A binder for this site has to match a chemically mixed surface, where several arginines lie among acidic, amide and aromatic side chains on helices and loops. Burying polar groups costs them their water, so a close fit must also supply suitable partners. The target is a helix-turn-helix transcriptional regulator from Mycobacteriales, possibly a single domain of it, and the binder is a nanobody (VHH). All structures and effects described here are unverified predictions from a structural model.

Target sequence: MQVRDGKQIRRWRMQRRYSQRELAFLVQRSQSTIHLIETGKLRQISEDLAVAIASRLDVPWADLFDAHEIEPVSAVAHGA

Starting nanobody: QVQLQESGGGLVQAGGSLRLSCAVSGSLSSIYDTDWYRQAPGKQRELVASLFITGITMYADSVKGRFTITRDNAKNTVYLQMNSLKPEDTAVYYCHARRRGSNYYSPADKYWGQGTQVTVSS

In silico complex, binder last:
């Protein structure tokens, strides 16, 4: 999945009152991974990570991530 | 308003066990996680275990396999079972909860207990 805008992820994290360390812990990643996502330096992430972040922030995943990586002819990605 | 009361701390020998309790009272609707933090002298408070409303649990690597977080819904109490305790586990342990705000865009509320001391002697 592709991160639409890392600044929106940072804004929602602060709204839910998670530190980067806390959110990273809760989605089983490093704090640096969360930091790279929020600063736009990491834009391609796994579906599992995208769903976990969206779930913890209580934001529909399609508001935060694009699943338009459908280069295979038959594949249509739907978040969940 | 949510209130959290920890209990069950104390002095224990290395290799021993303790069970911490966090009694949760007040406005319980929309609590979506309950966590345990700890703070050793001279160190920053760190997240140790988390229990999400869906039942998903997460643990710090330093405590995986030794600590277990559980909830008794009838008593509105969250527990931290601590086994195979080490001197490095010595800290004040805090119960913490997050509650969703009244609407989608409202900031979450955070609540802390007073803390309970755990001391592990070698």
């Amino acid at each position: 999945m592709q991160v639409r805008d890392g600044k929106q992820i940072r804004r929602w994290r602060m709204q839910r009152r998670y530190s980067q360390r806390e959110l990273a812990f809760l989605v089983q990643r490093s704090q640096s991974t969360i930091h790279l996502i929020e600063t736009g330096k990491l834009r391609q992430i796994s579906e599992d990570l995208a769903v976990a972040i969206a779930s913890r922030l209580d934001v529909p995943w399609a508001d935060l991530f694009d699943a338009h990586e459908i280069e295979p002819v038959s594949a249509v990605a739907h978040g969940a | 308003q949510v209130q959290l009361q920890e209990s069950g701390g104390g002095l224990v020998q290395a290799g021993g066990s303790l069970r911490l309790s966090c009694a949760v009272s007040g406005s319980l609707s929309s609590i979506y996680d309950t966590d345990w933090y700890r703070q050793a002298p001279g160190k920053q408070r760190e997240l140790v275990a988390s229990l999400f409303i869906t039942g998903i649990t997460m643990y710090a690597d330093s405590v995986k396999g030794r600590f277990t977080i559980t909830r008794d819904n009838a008593k509105n109490t969250v527990y931290l079972q601590m086994n195979s305790l080490k001197p490095e586990d010595t800290a004040v342990y805090y119960c913490h909860a997050r509650r969703r705000g009244s609407n989608y865009y409202s900031p979450a509320d955070k609540y802390w207990g007073q803390g309970t001391q755990v001391t592990v002697s070698s």

Numbering is sequential along each chain, with no antibody scheme applied. Every mutation is in the binder, and each step is compared with the parent, the best design so far.

At the start, the binder's CDR3 loop runs along target W12 and Q15 to Y18 and also reaches target E22 and D58. CDR1 meets target Y18, while CDR2 and the framework cover target E22, F25, L26, Q28 and R56.

## Step 1: positions 33, 58 and 103

The mutations are D to Q at position 33, M to K at position 58 and N to G at position 103. Binder D33 hydrogen-bonds to target Y18, M58 rests against target L26 and Q28, and N103 has no steady contact. The combination is predicted to be deleterious. No reliable pose emerges, and the effect cannot be assigned to any one mutation.

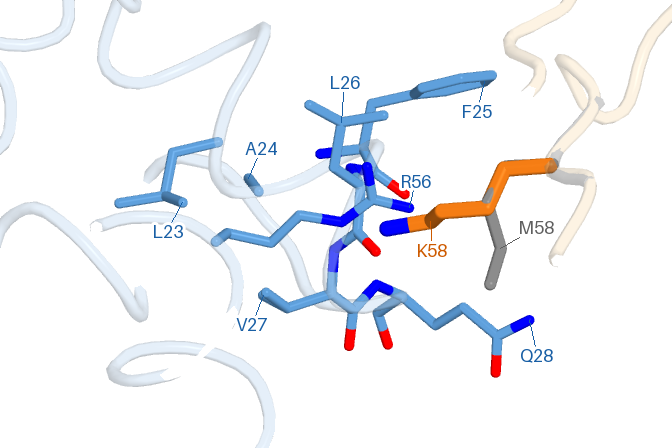
M to K at position 58, overlaid on the parent's pose near target F25, L26 and Q28, with the old side chain gray, the new one orange and target residues blue. Each close-up shows one of several predicted models, with close polar atoms joined by dashes; the text goes by what most predictions agree on, which may be fewer bonds.

## Step 2: position 33

D to N at position 33 replaces the CDR1 carboxylate bonded to target Y18 with an amide. This is computed to be unfavorable, and the binder's placement becomes uncertain. Since size hardly changes, the negative charge probably matters, perhaps as a stronger acceptor for the tyrosine hydroxyl.

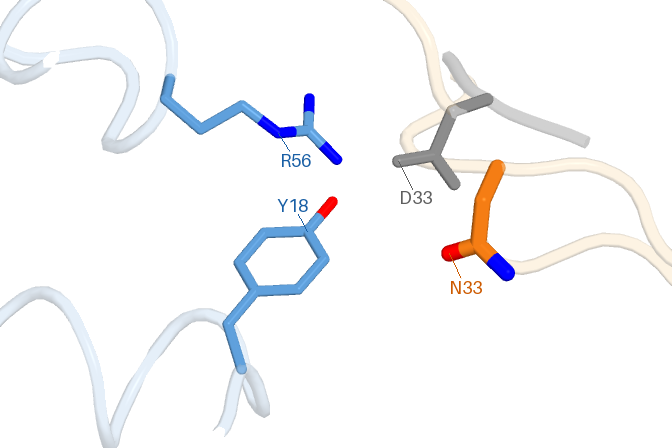
D to N at position 33, with target Y18 and R56.

## Step 3: positions 33, 100 and 105

This step combines D to I at position 33, R to N at position 100 and Y to R at position 105. The original residues respectively bond to target Y18, form a salt bridge with target D58, and lie against target W12 with a backbone hydrogen bond to target Q15. The predicted effect is deleterious, with no dependable pose. Losing either charged partner could contribute, as could adding arginine near a basic surface.

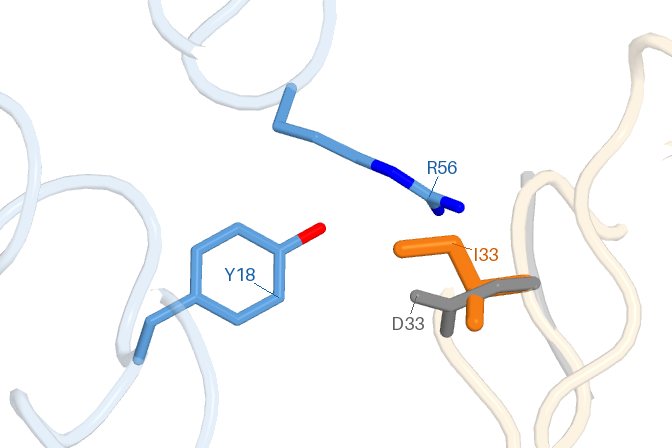
D to I at position 33, overlaid on the parent's pose beside target Y18 and R56.

## Step 4: position 106

S to K at position 106 alters a CDR3 residue that only grazes target Q15 and R16. The result is computed to be unfavorable. The complex is poorly defined, possibly because a long, positive side chain is hard to accommodate near target R16.

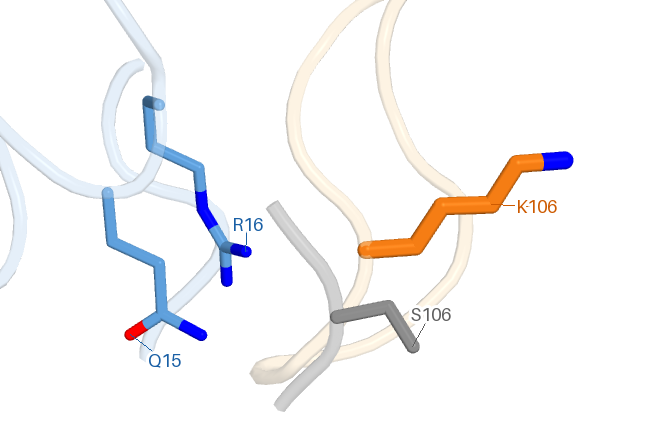
S to K at position 106, with target Q15 and R16.

## Step 5: positions 32, 105 and 108

The mutations are Y to F at position 32, Y to T at position 105 and A to D at position 108. Binder Y32 brushes target R16 and Y18, and Y105 contacts target W12 and Q15. Binder A108 pairs backbones with target Q15 and lies against target R16. Together they are predicted to be deleterious. With no trustworthy pose, the cause remains unresolved.

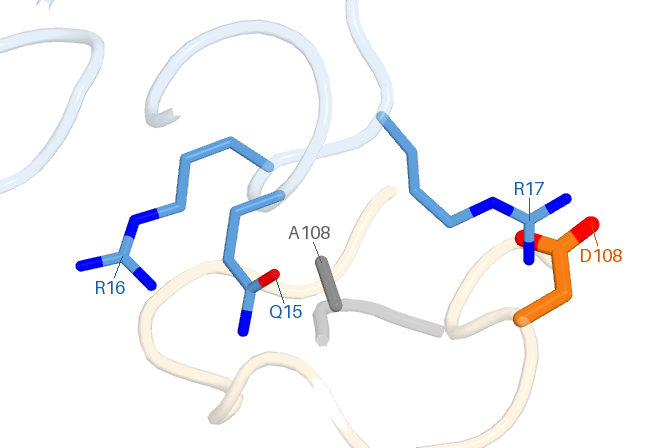
A to D at position 108, overlaid on the parent's pose near target Q15, R16 and R17.

## Step 6: position 33

D to E at position 33 lengthens the acidic partner of target Y18 by one methylene. The mutation is predicted to be beneficial and is carried forward. Binder E33 keeps the hydrogen bond and now also packs against the tyrosine, while binder F52 gains contact with target L26. The extra reach likely improves the fit while preserving the charge.

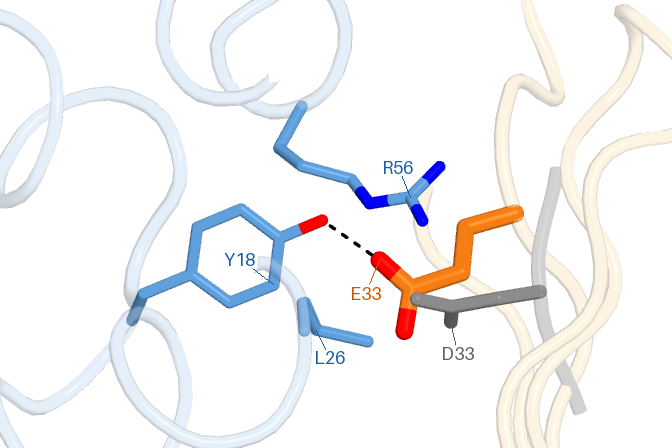
D to E at position 33, with target Y18, L26 and R56.

## Step 7: position 100

R to F at position 100 puts an aromatic ring in place of the arginine that lies against target D58 and forms a salt bridge with it. This is computed to be strongly unfavorable. No clear pose remains, plausibly because a nonpolar ring cannot compensate the target's carboxylate.

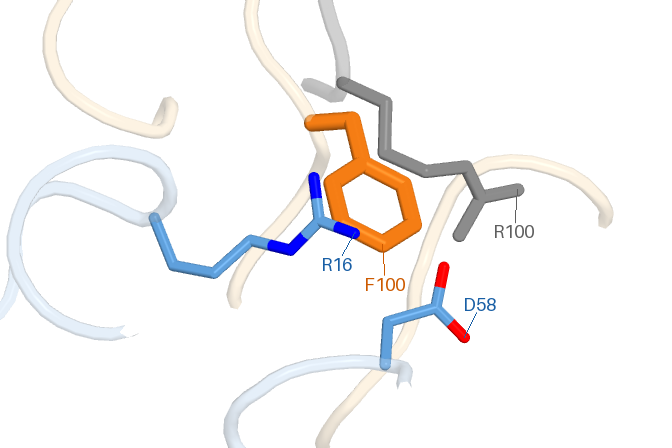
R to F at position 100, with target R16 and D58.

## Step 8: position 33

E to Q at position 33 neutralizes the side chain that bonds to and packs against target Y18. The prediction is strongly deleterious, and the binder has no settled placement. As in step 2, an amide falls short of the matching acid, which suggests that length is useful here only together with charge.

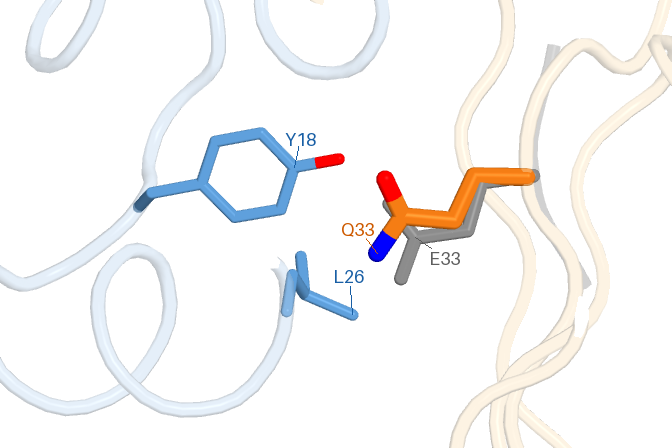
E to Q at position 33, overlaid on the parent's pose beside target Y18 and L26.

## Step 9: position 98

R to N at position 98 shortens a well-connected CDR3 residue. Binder R98 hydrogen-bonds to the backbone of target R16 and R17, lies against target Y18 and forms a salt bridge with target E22. The mutation is computed to be highly unfavorable and yields no reliable pose. Asparagine probably lacks both the reach and the charge to link these groups.

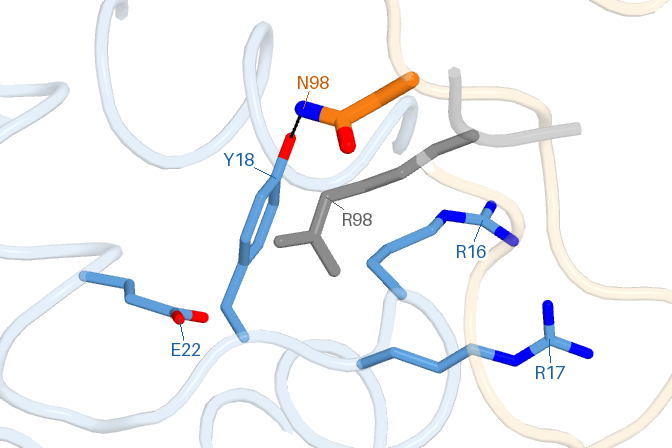
R to N at position 98, with target R16, R17, Y18 and E22.

## Step 10: positions 52, 56 and 58

CDR2 receives F to N at position 52, I to L at position 56 and M to Q at position 58. Binder F52 rests on target L26 and R56, I56 grazes target R56, and M58 covers target F25, L26 and Q28. The set is predicted to be strongly beneficial and joins the parent.

Binder N52 makes only marginal contact with target R56, while L56 now packs against it. Binder Q58 retains methionine's contacts and adds a hydrogen bond to target Q28. Elsewhere, binder E33 gains a salt bridge with target R56, and the like charges of binder K110 and target R17 are no longer close. Better polar pairing around target R56 and Q28 may explain the gain, but no mutation is isolated.

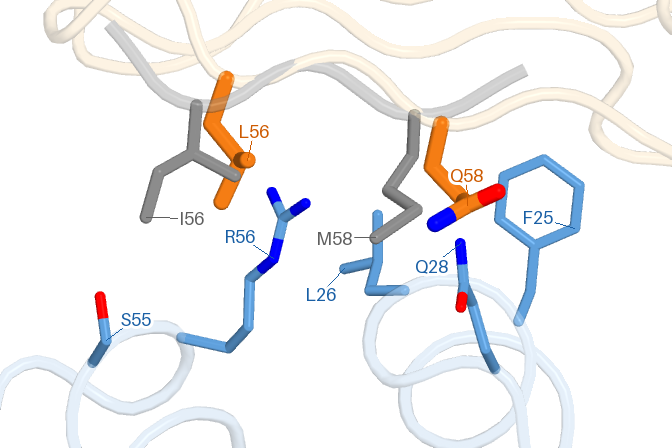
M to Q at position 58 and I to L at position 56, with target F25, L26, Q28 and R56.

## Step 11: position 105

Y to G at position 105 removes a ring that lies against target W12, at a residue whose backbone bonds to target Q15. The effect is computed to be favorable, and the mutation is retained.

The backbone bond survives. Binder S102 adds its own backbone bond to target Q15, and N103 now packs against target W12 and hydrogen-bonds to target R16. The salt bridge from binder E33 to target R56 is lost, as is the backbone bond from binder Y104 to target R16. Glycine's small size and flexibility probably let CDR3 settle so that neighboring residues engage the target.

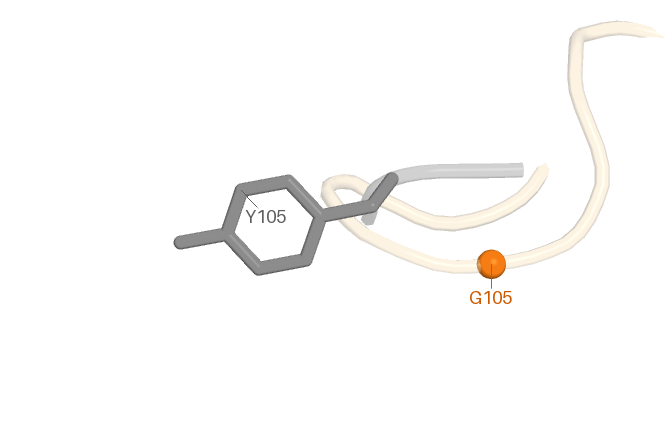
Y to G at position 105, with the old binder overlaid on the new pose and no target residue near enough to be drawn.

## Step 12: positions 50, 103 and 104

This step makes S to Y at position 50, N to T at position 103 and Y to L at position 104. Binder S50 brushes target F25, L26 and R56. Both N103 and Y104 rest on target W12, and N103 also bonds to target R16. A strongly deleterious effect is predicted.

Binder Y50 bonds to target Y18 and meets target L26, T103 makes a backbone bond to target Q15, L104 contacts target W12 and Q15, and A108 gains a backbone bond to target R17. However, position 103 loses its former partners, and binder S102 and P107 lose their contacts with target Q15. The new interactions apparently do not offset the disturbance of CDR3.

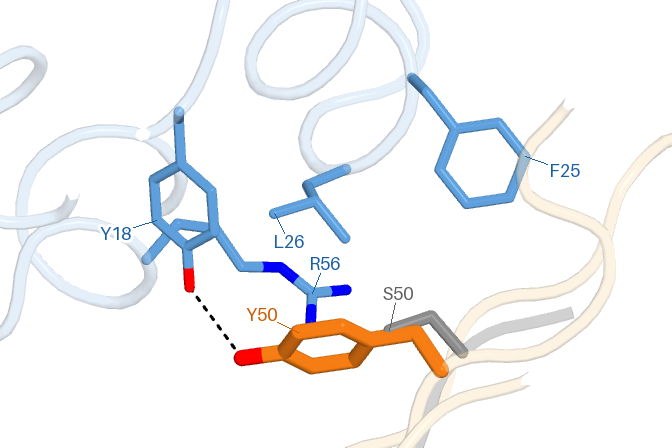
S to Y at position 50, with target Y18, F25, L26 and R56.

## Step 13: position 98

R to Y at position 98 replaces the arginine linking target R16, R17, Y18 and E22 with a large, neutral ring. This is computed to be very unfavorable, leaving the pose undefined. Taken with step 9, it suggests that neither bulk nor a neutral hydrogen-bonding group substitutes for the charged guanidinium.

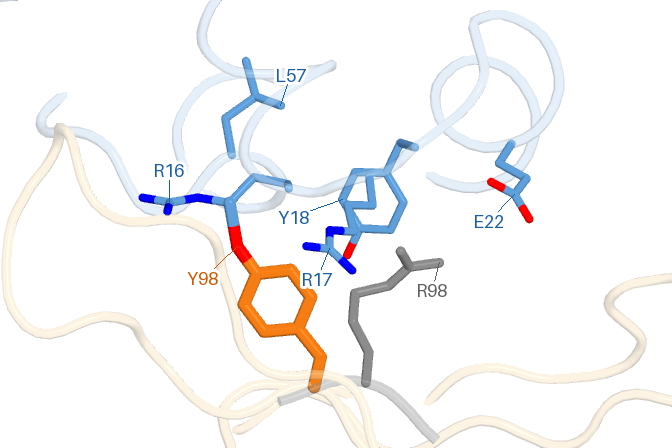
R to Y at position 98, with target R16, R17, Y18 and E22.

## Step 14: positions 57, 100 and 107

The mutations are T to N at position 57, R to K at position 100 and P to I at position 107. Binder T57 grazes target R56, R100 pairs with target D58 near the like charge of target R16, and P107 rests on target Q15 and R17. The combination is predicted to be strongly deleterious.

Binder N57 gains a backbone bond to target R56, and K100 keeps the salt bridge but not the packing. Binder I107 contacts only target R17, while S102 and N103 lose their hold on target Q15, W12 and R16. A shifted CDR3 is a plausible cause, though the mutation responsible is not established.

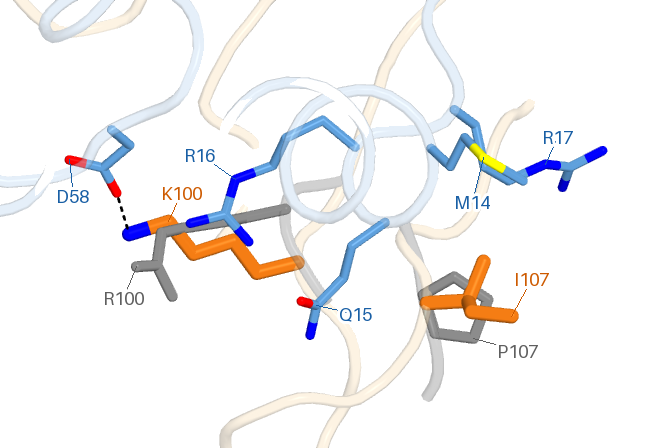
R to K at position 100 and P to I at position 107, with target Q15, R16, R17 and D58.

## Step 15: position 33

E to F at position 33 exchanges the carboxylate bonded to target Y18 for an aromatic ring. The computed effect is strongly unfavorable, with no credible pose. Any ring stacking seems unable to replace the acid, consistent with the other neutral residues tried here.

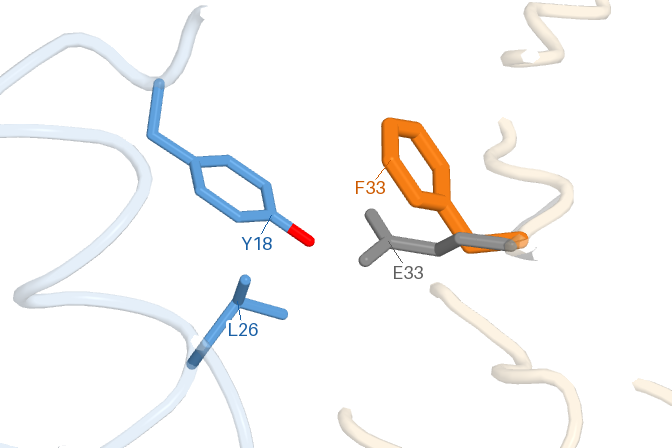
E to F at position 33, overlaid on the parent's pose beside target Y18 and L26.

## Step 16: positions 58, 102 and 108

This step combines Q to L at position 58, S to T at position 102 and A to R at position 108. Binder Q58 covers target F25, L26 and Q28. The backbones of binder S102 and A108 bond to target Q15, and A108 also lies against target R16 and R17. The variant is predicted to be highly deleterious and has no well-defined pose. Placing arginine beside the target's arginines may be costly, but the other mutations could also contribute.

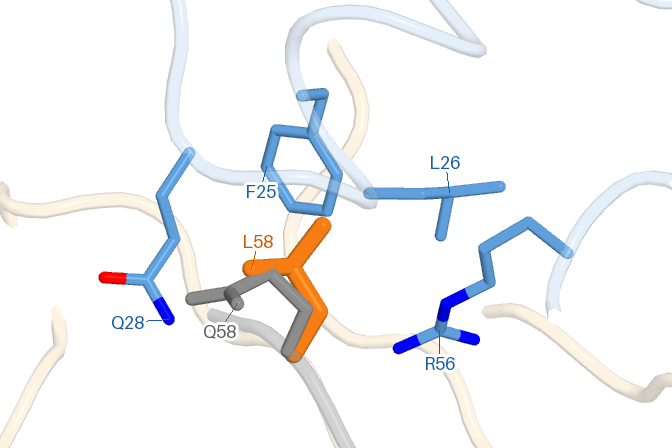
Q to L at position 58, overlaid on the parent's pose near target F25, L26, Q28 and R56.

## Step 17: positions 56, 105 and 108

The mutations are L to I at position 56, G to T at position 105 and A to L at position 108. Binder L56 rests on target R56, G105 and A108 make backbone bonds to target Q15, and A108 touches target R16 and R17. The set is computed to be strongly unfavorable.

Both backbone bonds persist, and the salt bridge from binder E33 to target R56 returns. However, binder I56 only skims target R56, L108 loses target R17, S102 loses its bond to target Q15, and N103 leaves target W12. Larger side chains may displace CDR3, with looser CDR2 packing possibly adding to the cost.

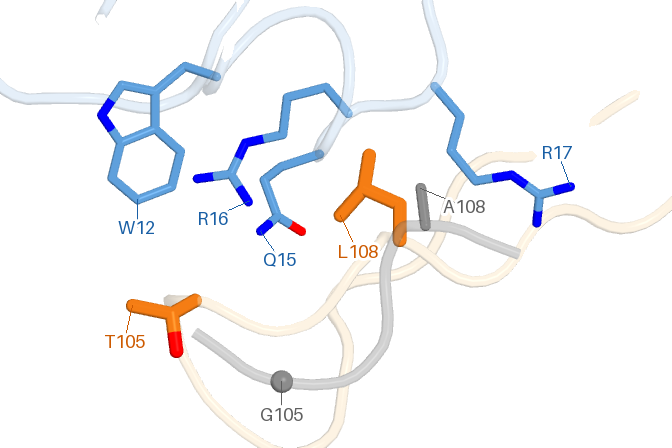
A to L at position 108 and G to T at position 105, with target W12, Q15, R16 and R17.

## Step 18: positions 50, 100 and 105

This step makes S to L at position 50, R to W at position 100 and G to Q at position 105. Binder S50 lightly touches target F25, L26 and R56, R100 pairs with target D58, and the G105 backbone bonds to target Q15. The outcome is predicted to be strongly deleterious, and no reliable pose is found. Losing the salt bridge would fit step 7, although the other mutations prevent a firm attribution.

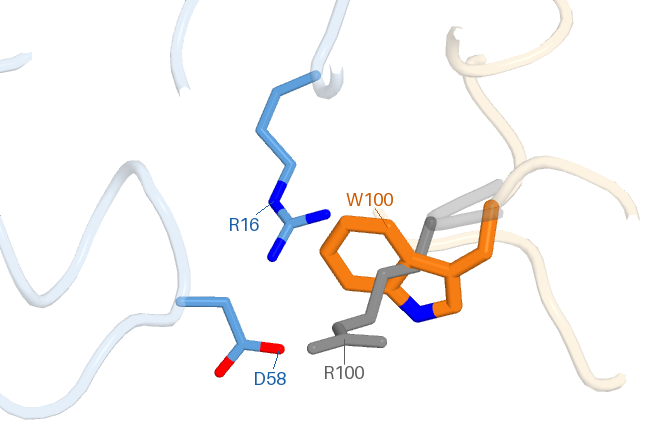
R to W at position 100, with target R16 and D58.

## Step 19: position 107

P to V at position 107 replaces the proline resting against target Q15 and R17. This is computed to be strongly unfavorable. Binder V107 keeps contact with target R17 and makes a backbone bond to target Q15, but S102 and N103 lose their contacts with target Q15, W12 and R16. The same losses accompany isoleucine in step 14, suggesting that proline's constrained backbone positions the preceding part of the loop.

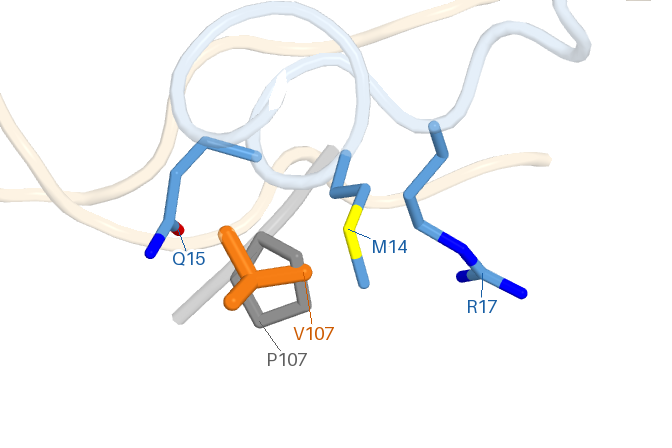
P to V at position 107, with target M14, Q15 and R17.

## The resulting design

The best design is the one from step 11, which differs from the start by carrying E33, N52, L56, Q58 and G105. It is predicted to be much more favorable than the starting nanobody, and its interface is modelled with confidence.

Final nanobody: QVQLQESGGGLVQAGGSLRLSCAVSGSLSSIYETDWYRQAPGKQRELVASLNITGLTQYADSVKGRFTITRDNAKNTVYLQMNSLKPEDTAVYYCHARRRGSNYGSPADKYWGQGTQVTVSS

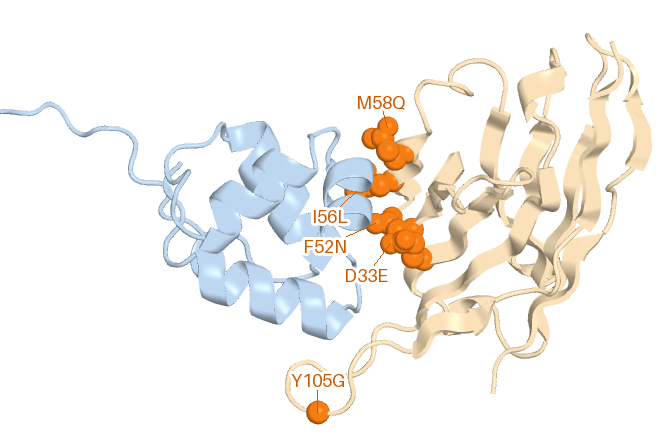
The whole final complex, with the target pale blue, the binder pale orange and side chains that differ from the start as orange spheres.

## What the predictions favor

The predictions favor specific charged partners at the core of the interface. Binder position 33 calls for an acid facing target Y18, preferably glutamate. Position 98 calls for arginine to link target E22, Y18 and the nearby backbone. Arginine is also favored at position 100, opposite target D58, where lysine is tested only in combination.

Along target W12 and Q15 to R17, the predictions favor a CDR3 shaped for backbone hydrogen bonding, with glycine at 105 and proline at 107. This arrangement lets binder S102 and N103 engage the target. Small residues at 106 and 108 appear preferable, though the evidence at 108 comes only from combined mutations.

In CDR2, binder N52, L56 and Q58 are favored as a set, with leucine against target R56 and glutamine over target F25, L26 and Q28. Framework Y37 and L47 contact target E22 and F25 but are never varied.

The predictions argue against neutral residues at binder positions 33, 98 and 100, lysine at 106, and replacement of proline at 107. They also disfavor variants that add local contacts while pulling CDR3 away from target W12 and Q15.